# Side-chain substitutions in a minibinder for an HNH domain-containing protein

The target is an HNH domain-containing protein from a marine sediment metagenome.

Target sequence: MKIRIDPLDKLFSEFIRRRAMVRVGGCERCLTPKVSYKQLQCSHFHGRSRKSVRWDEDNAVGLCYGCHQYLSSHPQEHLEWFKKHIGVSEFENLEGRMRQRGHPDKQLLTLYYKAQLEEIER

Starting binder: MRMKQIIAIIIALLSILIKAMKKKAKTDNQKNYVQTLENLKEKAKKAKTKEDVMKVLEQAVEQAEDIAEAEDDLKEMIKEINELLDKLKNIVSQ

Modelled complex:
Amino acid sequence: MKIRIDPLDKLFSEFIRRRAMVRVGGCERCLTPKVSYKQLQCSHFHGRSRKSVRWDEDNAVGLCYGCHQYLSSHPQEHLEWFKKHIGVSEFENLEGRMRQRGHPDKQLLTLYYKAQLEEIER
Amino acid sequence: MRMKQIIAIIIALLSILIKAMKKKAKTDNQKNYVQTLENLKEKAKKAKTKEDVMKVLEQAVEQAEDIAEAEDDLKEMIKEINELLDKLKNIVSQ
Repeated sequence: MKIRIDPLDKLFSEFIRRRAMVRVGGCERCLTPKVSYKQLQCSHFHGRSRKSVRWDEDNAVGLCYGCHQYLSSHPQEHLEWFKKHIGVSEFENLEGRMRQRGHPDKQLLTLYYKAQLEEIER
Repeated sequence: MRMKQIIAIIIALLSILIKAMKKKAKTDNQKNYVQTLENLKEKAKKAKTKEDVMKVLEQAVEQAEDIAEAEDDLKEMIKEINELLDKLKNIVSQ
């Protein structure tokens, strides 16, 4: 029996990793090619405890294991890379959303990511 | 929740209802329901303002209720769809 939060967390992770395959065909940082999104990890910039952005598409990127571990160990470099990667304007918008209380409706987010995954699969 | 996400969800909900109607559309009236839903879907794709999105949401609820009155087998699906559309209306109105 799977945890009830699994559907959204799993759906979100799959979206982020498939999006990385669409964006660059592999790791979004080192650009190492991958044959499948299953070889990527969903890396959150703001950790999962920040519920306002836990499932925010601009709070995560698809990374290989090496880049995921490296950036986790180097917070300043993580910030500098991430801000450049998504752009200053989108980063500032993300920070504004991170400061909000609560989280978006999970049922609506589930529908959103299902729709996004269908678009990727076309 | 960002407006682009709201629009994507509206399109997804309309697509679900369109698919259900297409599976059973045999009469001219049923085909007209499908066409009206397709027109709403296009309206959602073109929406740019909060007012545009609210208008689409209001029209989607009305059309779904008309279908539910005519198509008993879709009543439960439409009830779920309208609950979600109402959630979106509340978000947009804030």

All structures and binding outcomes here are computed predictions, not laboratory measurements.

## Round 1

The starting binder is our template, the design to beat. It receives histidine in place of Gln5, proline in place of Ala8 and proline in place of Lys87. Gln5 and Ala8, in helix 1, rest against target Tyr112; Lys87, in helix 4, forms a salt bridge with target Asp105 and a hydrogen bond with Gln107.

The predicted consequence is greatly weakened binding, with no reliable bound arrangement, so the template stays. Prolines plausibly disrupt both helices, though the substitutions cannot be judged separately.

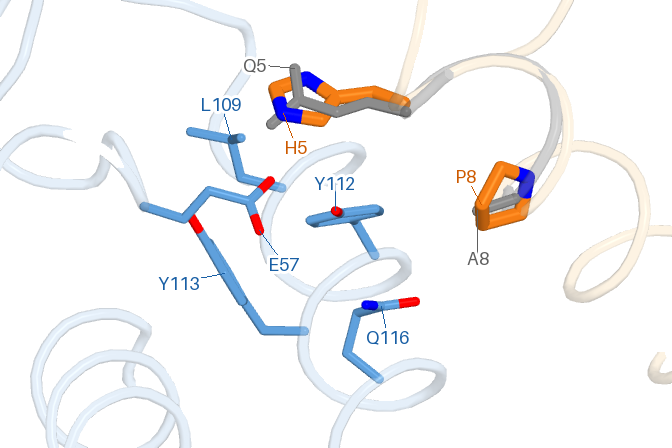
Histidine 5 and proline 8 near target Glu57 and Tyr112, with old side chains gray, new ones orange and target residues blue. Dashes in these pictures mark polar contacts in a single prediction; a bond that most other predictions lack is treated as absent in the text.

## Round 2

Isoleucine goes in place of binder Val34, a helix 2 residue without lasting target contact.

Basically, this moves predicted binding nowhere, and valine stays. The similar, slightly larger isoleucine does not engage the target either.

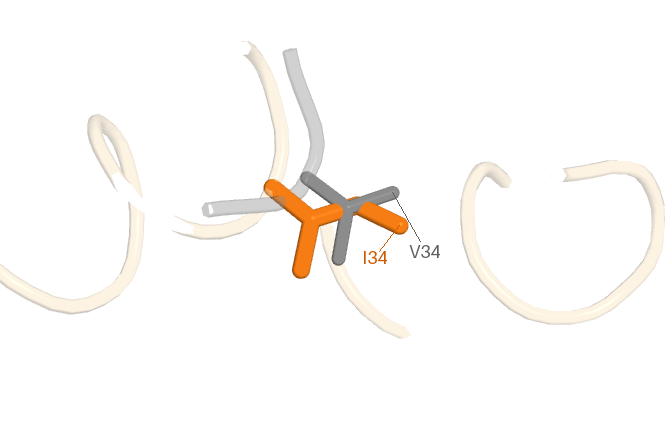
Isoleucine in place of Val34, with no target residue near enough to draw.

## Round 3

The binder takes histidine in place of Tyr33, glutamate in place of Gln63 and isoleucine in place of Leu84. Only Leu84, in helix 4, steadily touches the target, at Gln107 and Leu111.

After these substitutions, predicted affinity is higher, and all three enter the template. Ile84 keeps only the Leu111 contact, binder Lys87 now leans on target Leu108, and His33 and Glu63 stay off the interface. These shifts neither clearly explain the gain nor single out its source.

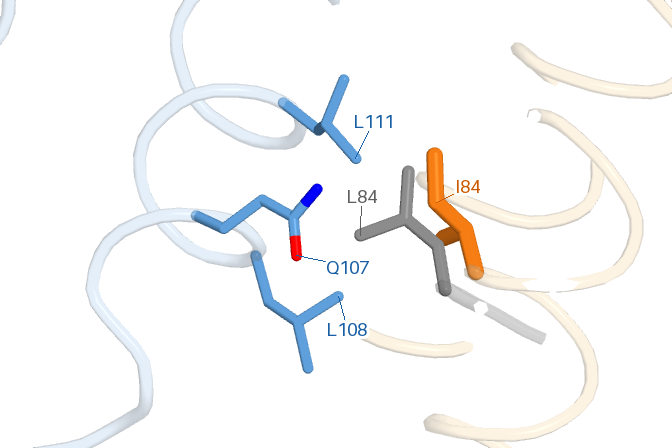
Isoleucine in place of Leu84, beside target Gln107, Leu108 and Leu111.

## Round 4

Leucine goes in place of binder Met77, which lies in helix 4 without holding on to the target.

The leucine form is predicted to perform on a par with the template and is not kept. It makes no steady target contact, and either hydrophobic residue seems to serve here.

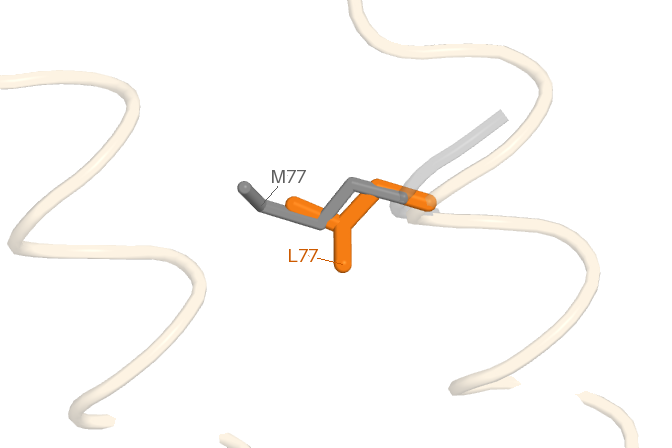
Leucine in place of Met77, with no target residue within drawing range.

## Round 5

This round puts aspartate in place of Arg2, isoleucine in place of Gln5 and leucine in place of Lys87. Binder Arg2, in the N-terminal loop, forms salt bridges with target Asp56, Glu57, Asp58 and Glu90 while lying against the like-charged Arg97. Gln5 touches target Tyr112, and Lys87 meets Asp105, Gln107 and Leu108.

The consequence in the model is much weaker binding and no dependable complex; the template stands. Facing an acidic patch with aspartate while removing the lysine's salt bridge is a likely, though unisolated, cause.

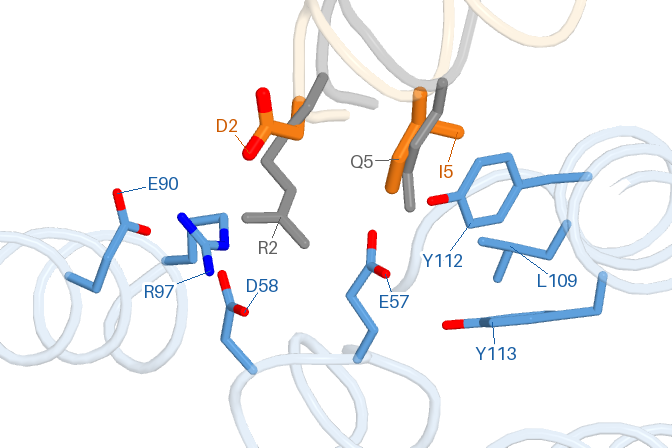
Aspartate 2 and isoleucine 5, with target Glu57, Asp58, Glu90, Arg97 and Tyr112.

## Round 6

Aspartate goes in place of binder Met1, and threonine in place of Ile84. Met1 nestles against target Pro104, Leu108 and Leu109, and Ile84 against Leu111.

Basically, the pair pushes predicted binding sharply downward, leaving no credible docking, and is dropped. Both substitutions bring polar groups to a greasy surface, so either could be responsible.

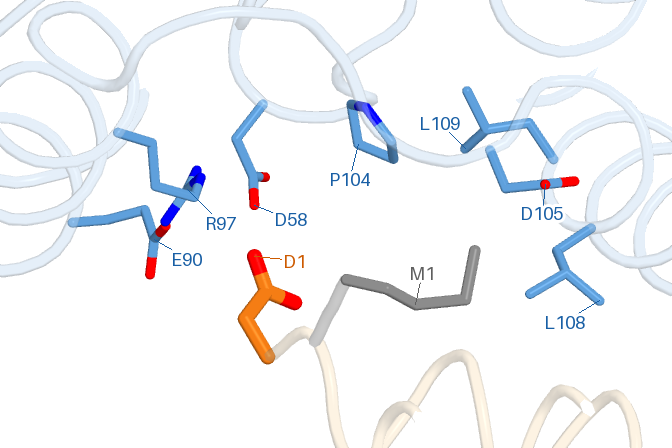
Aspartate in place of Met1, overlaid on the earlier design's pose near target Pro104, Leu108 and Leu109.

## Round 7

Tyrosine goes in place of binder Lys4, a helix 1 residue that only grazes target Glu57 and Asp58.

After this substitution, computed affinity is higher, and Tyr4 joins the template. It lies against target Glu57 and hydrogen-bonds to it, and binder Gln5 gains a hydrogen bond there too. Binder Arg2 gives up its Glu57 salt bridge, and Lys87 its Leu108 contact. A rigid ring with a hydroxyl apparently holds this glutamate better than a flexible, loosely placed lysine.

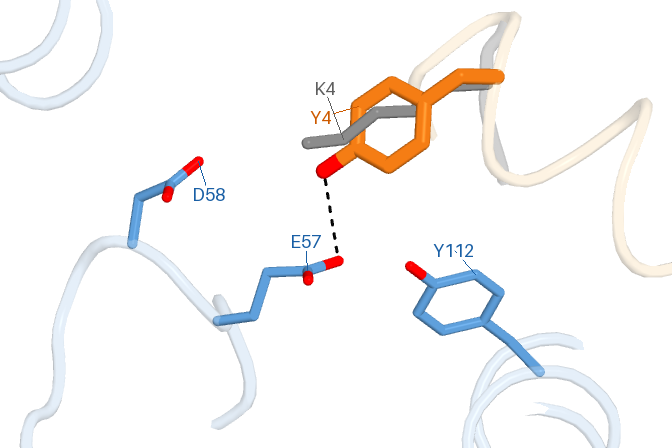
Tyrosine in place of Lys4, with target Glu57, Asp58 and Tyr112.

## Round 8

The binder receives lysine in place of Arg2 and serine in place of Leu88. Arg2 pairs with target Asp56, Asp58 and Glu90; Leu88, in helix 4, sits against target Leu108.

This form is predicted to perform far worse than the template and is discarded. Lys2 keeps the aspartates but loses Glu90, and Ser88 hardly reaches Leu108. Added contacts from binder Met1 to target Pro104, and from Lys87 to Asp105, do not compensate. Arginine's broad charged group, leucine's bulk, or both probably matter.

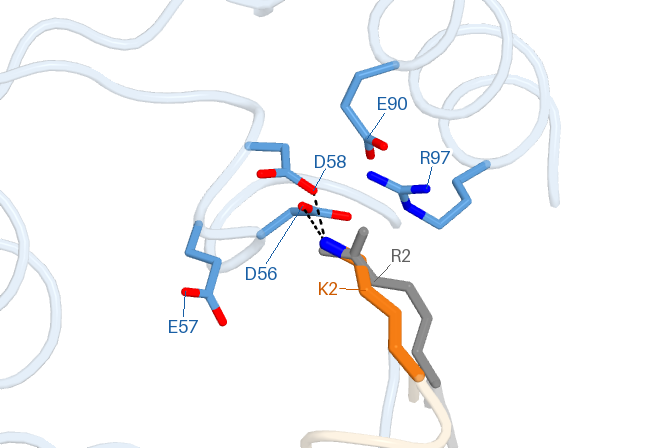
Lysine in place of Arg2, among target Asp56, Asp58, Glu90 and Arg97.

## Round 9

Threonine goes in place of binder Gln5, and lysine in place of Ala20. Gln5 hydrogen-bonds to target Glu57 and touches Tyr112; Ala20, further along helix 1, has no regular target partner.

The expected consequence is weakened binding, so neither is adopted. Thr5 still touches Tyr112 but loses the hydrogen bond, perhaps being too short. Lys20 stays off the target, though an indirect effect remains possible.

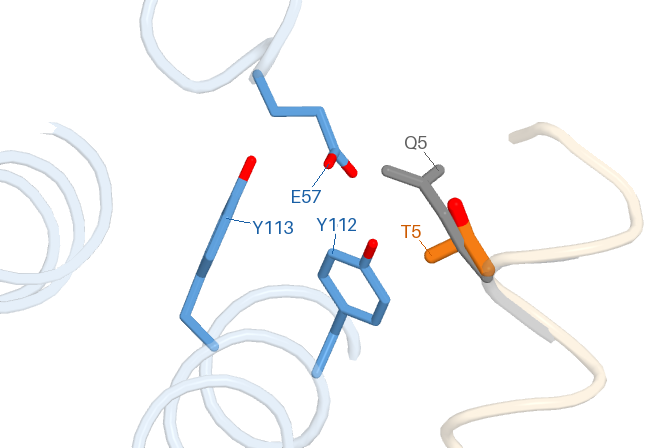
Threonine in place of Gln5, near target Glu57, Tyr112 and Tyr113.

## Round 10

Lysine goes in place of binder Ile84, and tryptophan in place of Leu88. The old residues contact target Leu111 and Leu108, respectively.

Basically, these drive modelled binding steeply downward, with no trustworthy placement, and the template is retained. Lysine may bury a charge against leucine, tryptophan may be too large, or both.

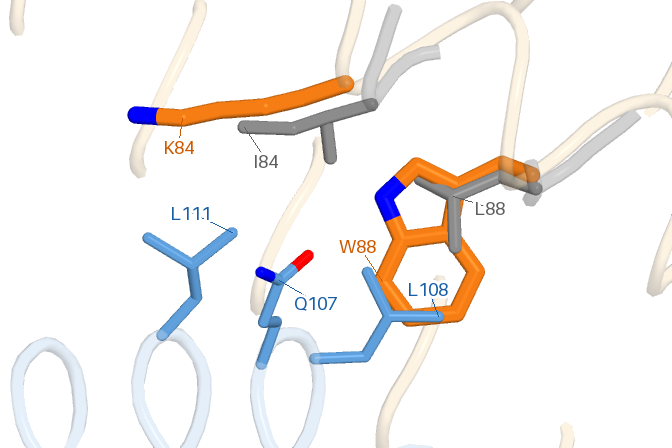
Lysine 84 and tryptophan 88, with target Gln107, Leu108 and Leu111.

## Round 11

Next come aspartate in place of binder Tyr4 and phenylalanine in place of Gln5. Both old residues hydrogen-bond to target Glu57, and Gln5 also touches Tyr112.

After this pair, predicted affinity is far lower and no convincing complex emerges, so both are rejected. Aspartate would be expected to repel Glu57, and phenylalanine's ring cannot replace glutamine's hydrogen bond.

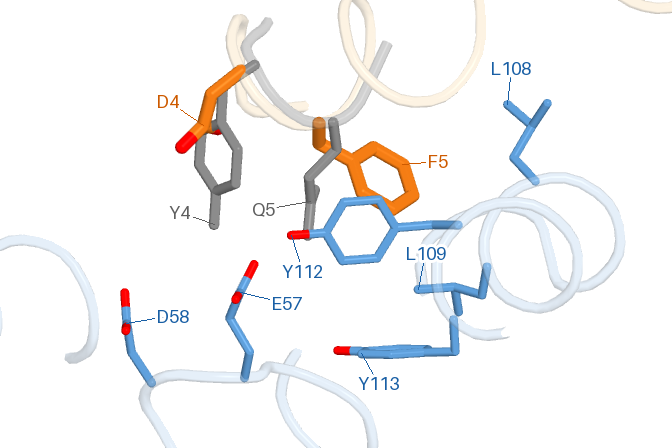
Aspartate 4 and phenylalanine 5, with target Glu57, Asp58 and Tyr112.

## Round 12

Phenylalanine goes in place of binder Ile84, which touches target Leu111.

The phenylalanine form is predicted to perform about as well as the template, which keeps isoleucine. The ring reaches target Gln107 and Leu108 as well as Leu111, and binder Lys87 settles against target Asp105. There seems to be room for a ring, but broader contact alone brings no clear gain.

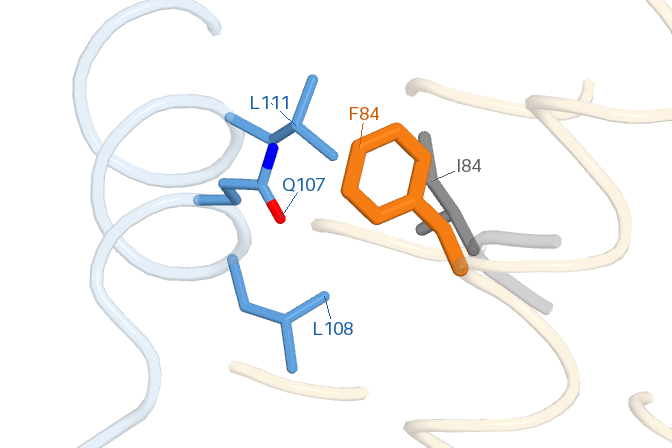
Phenylalanine in place of Ile84, beside target Gln107, Leu108 and Leu111.

## Round 13

Phenylalanine in place of binder Ile84, the neighbor of target Leu111, now comes with lysine in place of Asn29, a helix 2 residue with no persistent target contact.

The predicted consequence is greatly strengthened binding, and both enter the template. Phe84 and Lys87 behave as in round 12, and Lys29 stays off the target. Since phenylalanine alone was neutral, the gain appears to need Lys29, by itself or with the ring. The contacts do not explain why.

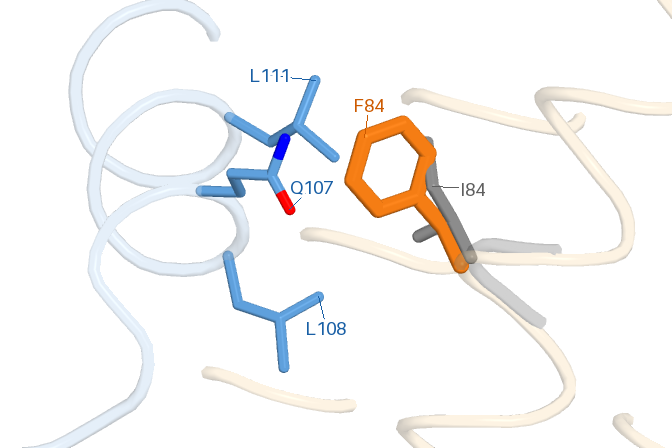
Phenylalanine in place of Ile84, with target Gln107, Leu108 and Leu111.

## Round 14

Lysine goes in place of binder Gln5, which hydrogen-bonds to target Glu57 and rests on Tyr112.

Basically, this pushes predicted binding downward, and glutamine stays. Lys5 keeps the Tyr112 contact but loses the hydrogen bond and, despite its charge, forms no salt bridge with Glu57. As with threonine, the missing bond is the likely cost.

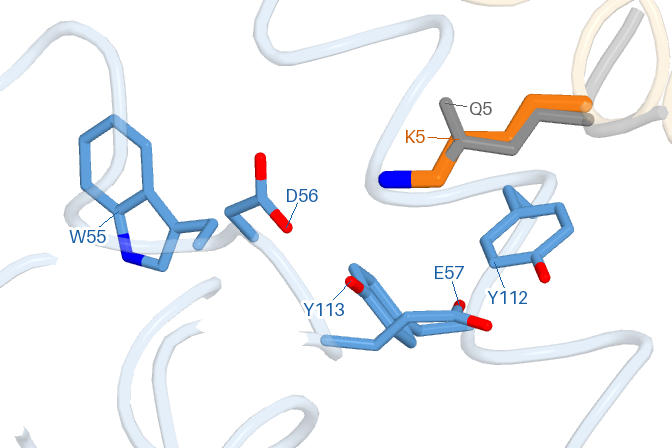
Lysine in place of Gln5, near target Asp56, Glu57 and Tyr112.

## Round 15

Histidine goes in place of binder Ile9, which sits in helix 1 against target Leu108, Leu111 and Tyr112.

After this single substitution, expected affinity is far lower, with no well-defined bound state, so Ile9 remains. A flat, polar ring probably fits poorly into this hydrophobic cluster.

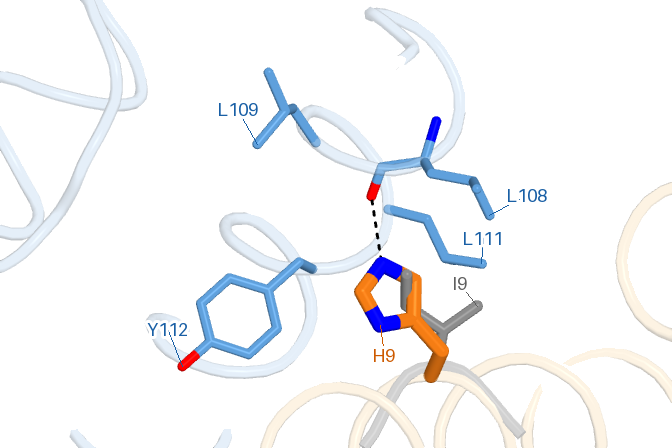
Histidine in place of Ile9, among target Leu108, Leu109, Leu111 and Tyr112.

## Round 16

Methionine goes in place of binder Phe84, which covers target Gln107, Leu108 and Leu111.

The methionine form is computed to perform roughly level with the template, which keeps phenylalanine. Met84 retains Gln107 and Leu108 but loses Leu111, while binder Lys87 regains target Leu108. Hydrophobic bulk seems to suffice without aromaticity.

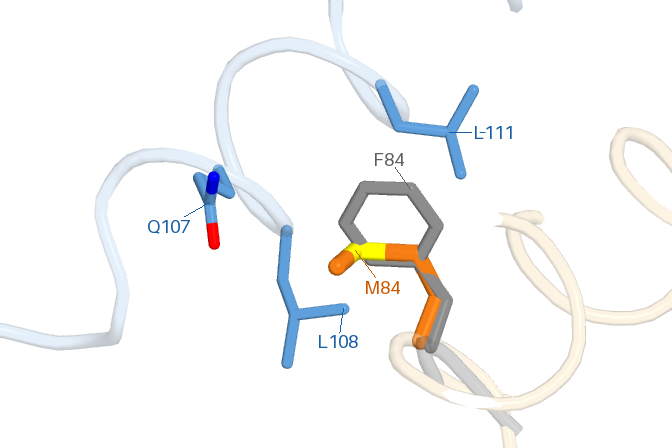
Methionine in place of Phe84, beside target Gln107, Leu108 and Leu111.

## Round 17

The binder takes glutamate in place of Gln5, leucine in place of Ile9 and aspartate in place of Leu88. Gln5 contacts target Glu57 and Tyr112; Ile9 meets Leu108, Leu111 and Tyr112; Leu88 touches Leu108.

The predicted consequence is severely weakened binding without a reliable pose, and the template holds. Acids facing Glu57 and Leu108 are plausible culprits, while Leu9 cannot be judged separately.

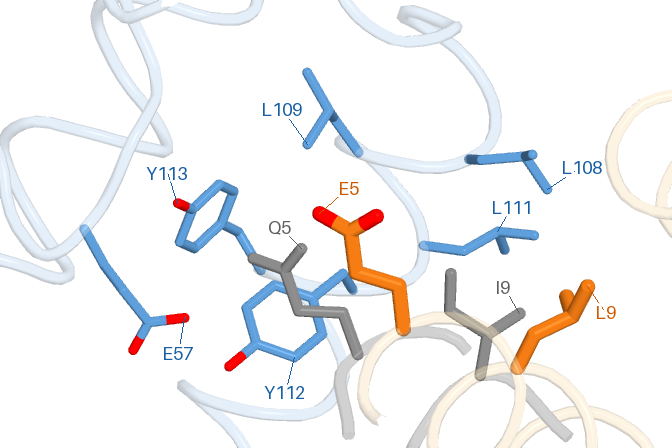
Glutamate 5 and leucine 9, overlaid on the earlier design's pose near target Glu57, Leu108, Leu111 and Tyr112.

## What the predictions favor

The best design comes from round 13 and carries Tyr4, Lys29, His33, Glu63 and Phe84. It is predicted to bind far better than the starting binder, through a confidently modelled interface.

Final binder: MRMYQIIAIIIALLSILIKAMKKKAKTDKQKNHVQTLENLKEKAKKAKTKEDVMKVLEQAVEEAEDIAEAEDDLKEMIKEINEFLDKLKNIVSQ

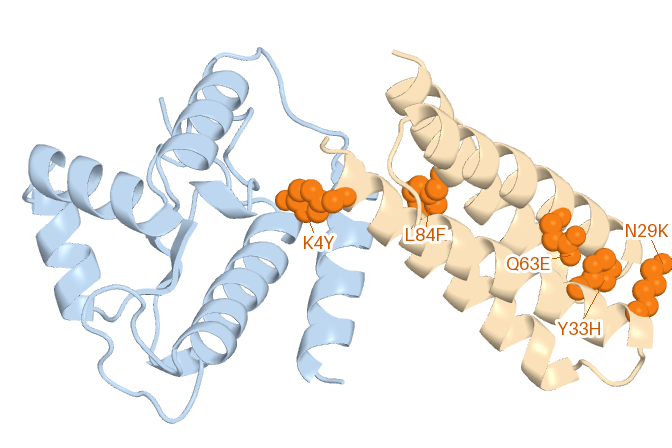
The final complex, with the target pale blue, the binder pale orange and side chains that differ from the start as orange spheres.

The predictions favor a binder that serves both an acidic patch and a hydrophobic helix face. At the patch, binder Arg2 pairs with target Asp56, Asp58 and Glu90, while the neutral hydrogen-bond donors Tyr4 and Gln5 hold Glu57. Nearer the helix, binder Lys87 engages target Asp105 and Gln107.

The face formed by target Leu108, Leu109, Leu111 and Tyr112 suits nonpolar side chains: binder Met1, Ala8, Ile9, Leu88 and a sizeable hydrophobic residue at 84, where isoleucine, phenylalanine and methionine all serve. Lys29 is worth keeping, although its role is unexplained.

The clearest things to avoid are histidine at binder position 9 and lysine at 5, each tested alone. Combined substitutions also argue, less decisively, against acids facing the acidic patch, polar or oversized residues on the leucine face, and prolines within the contacting helices.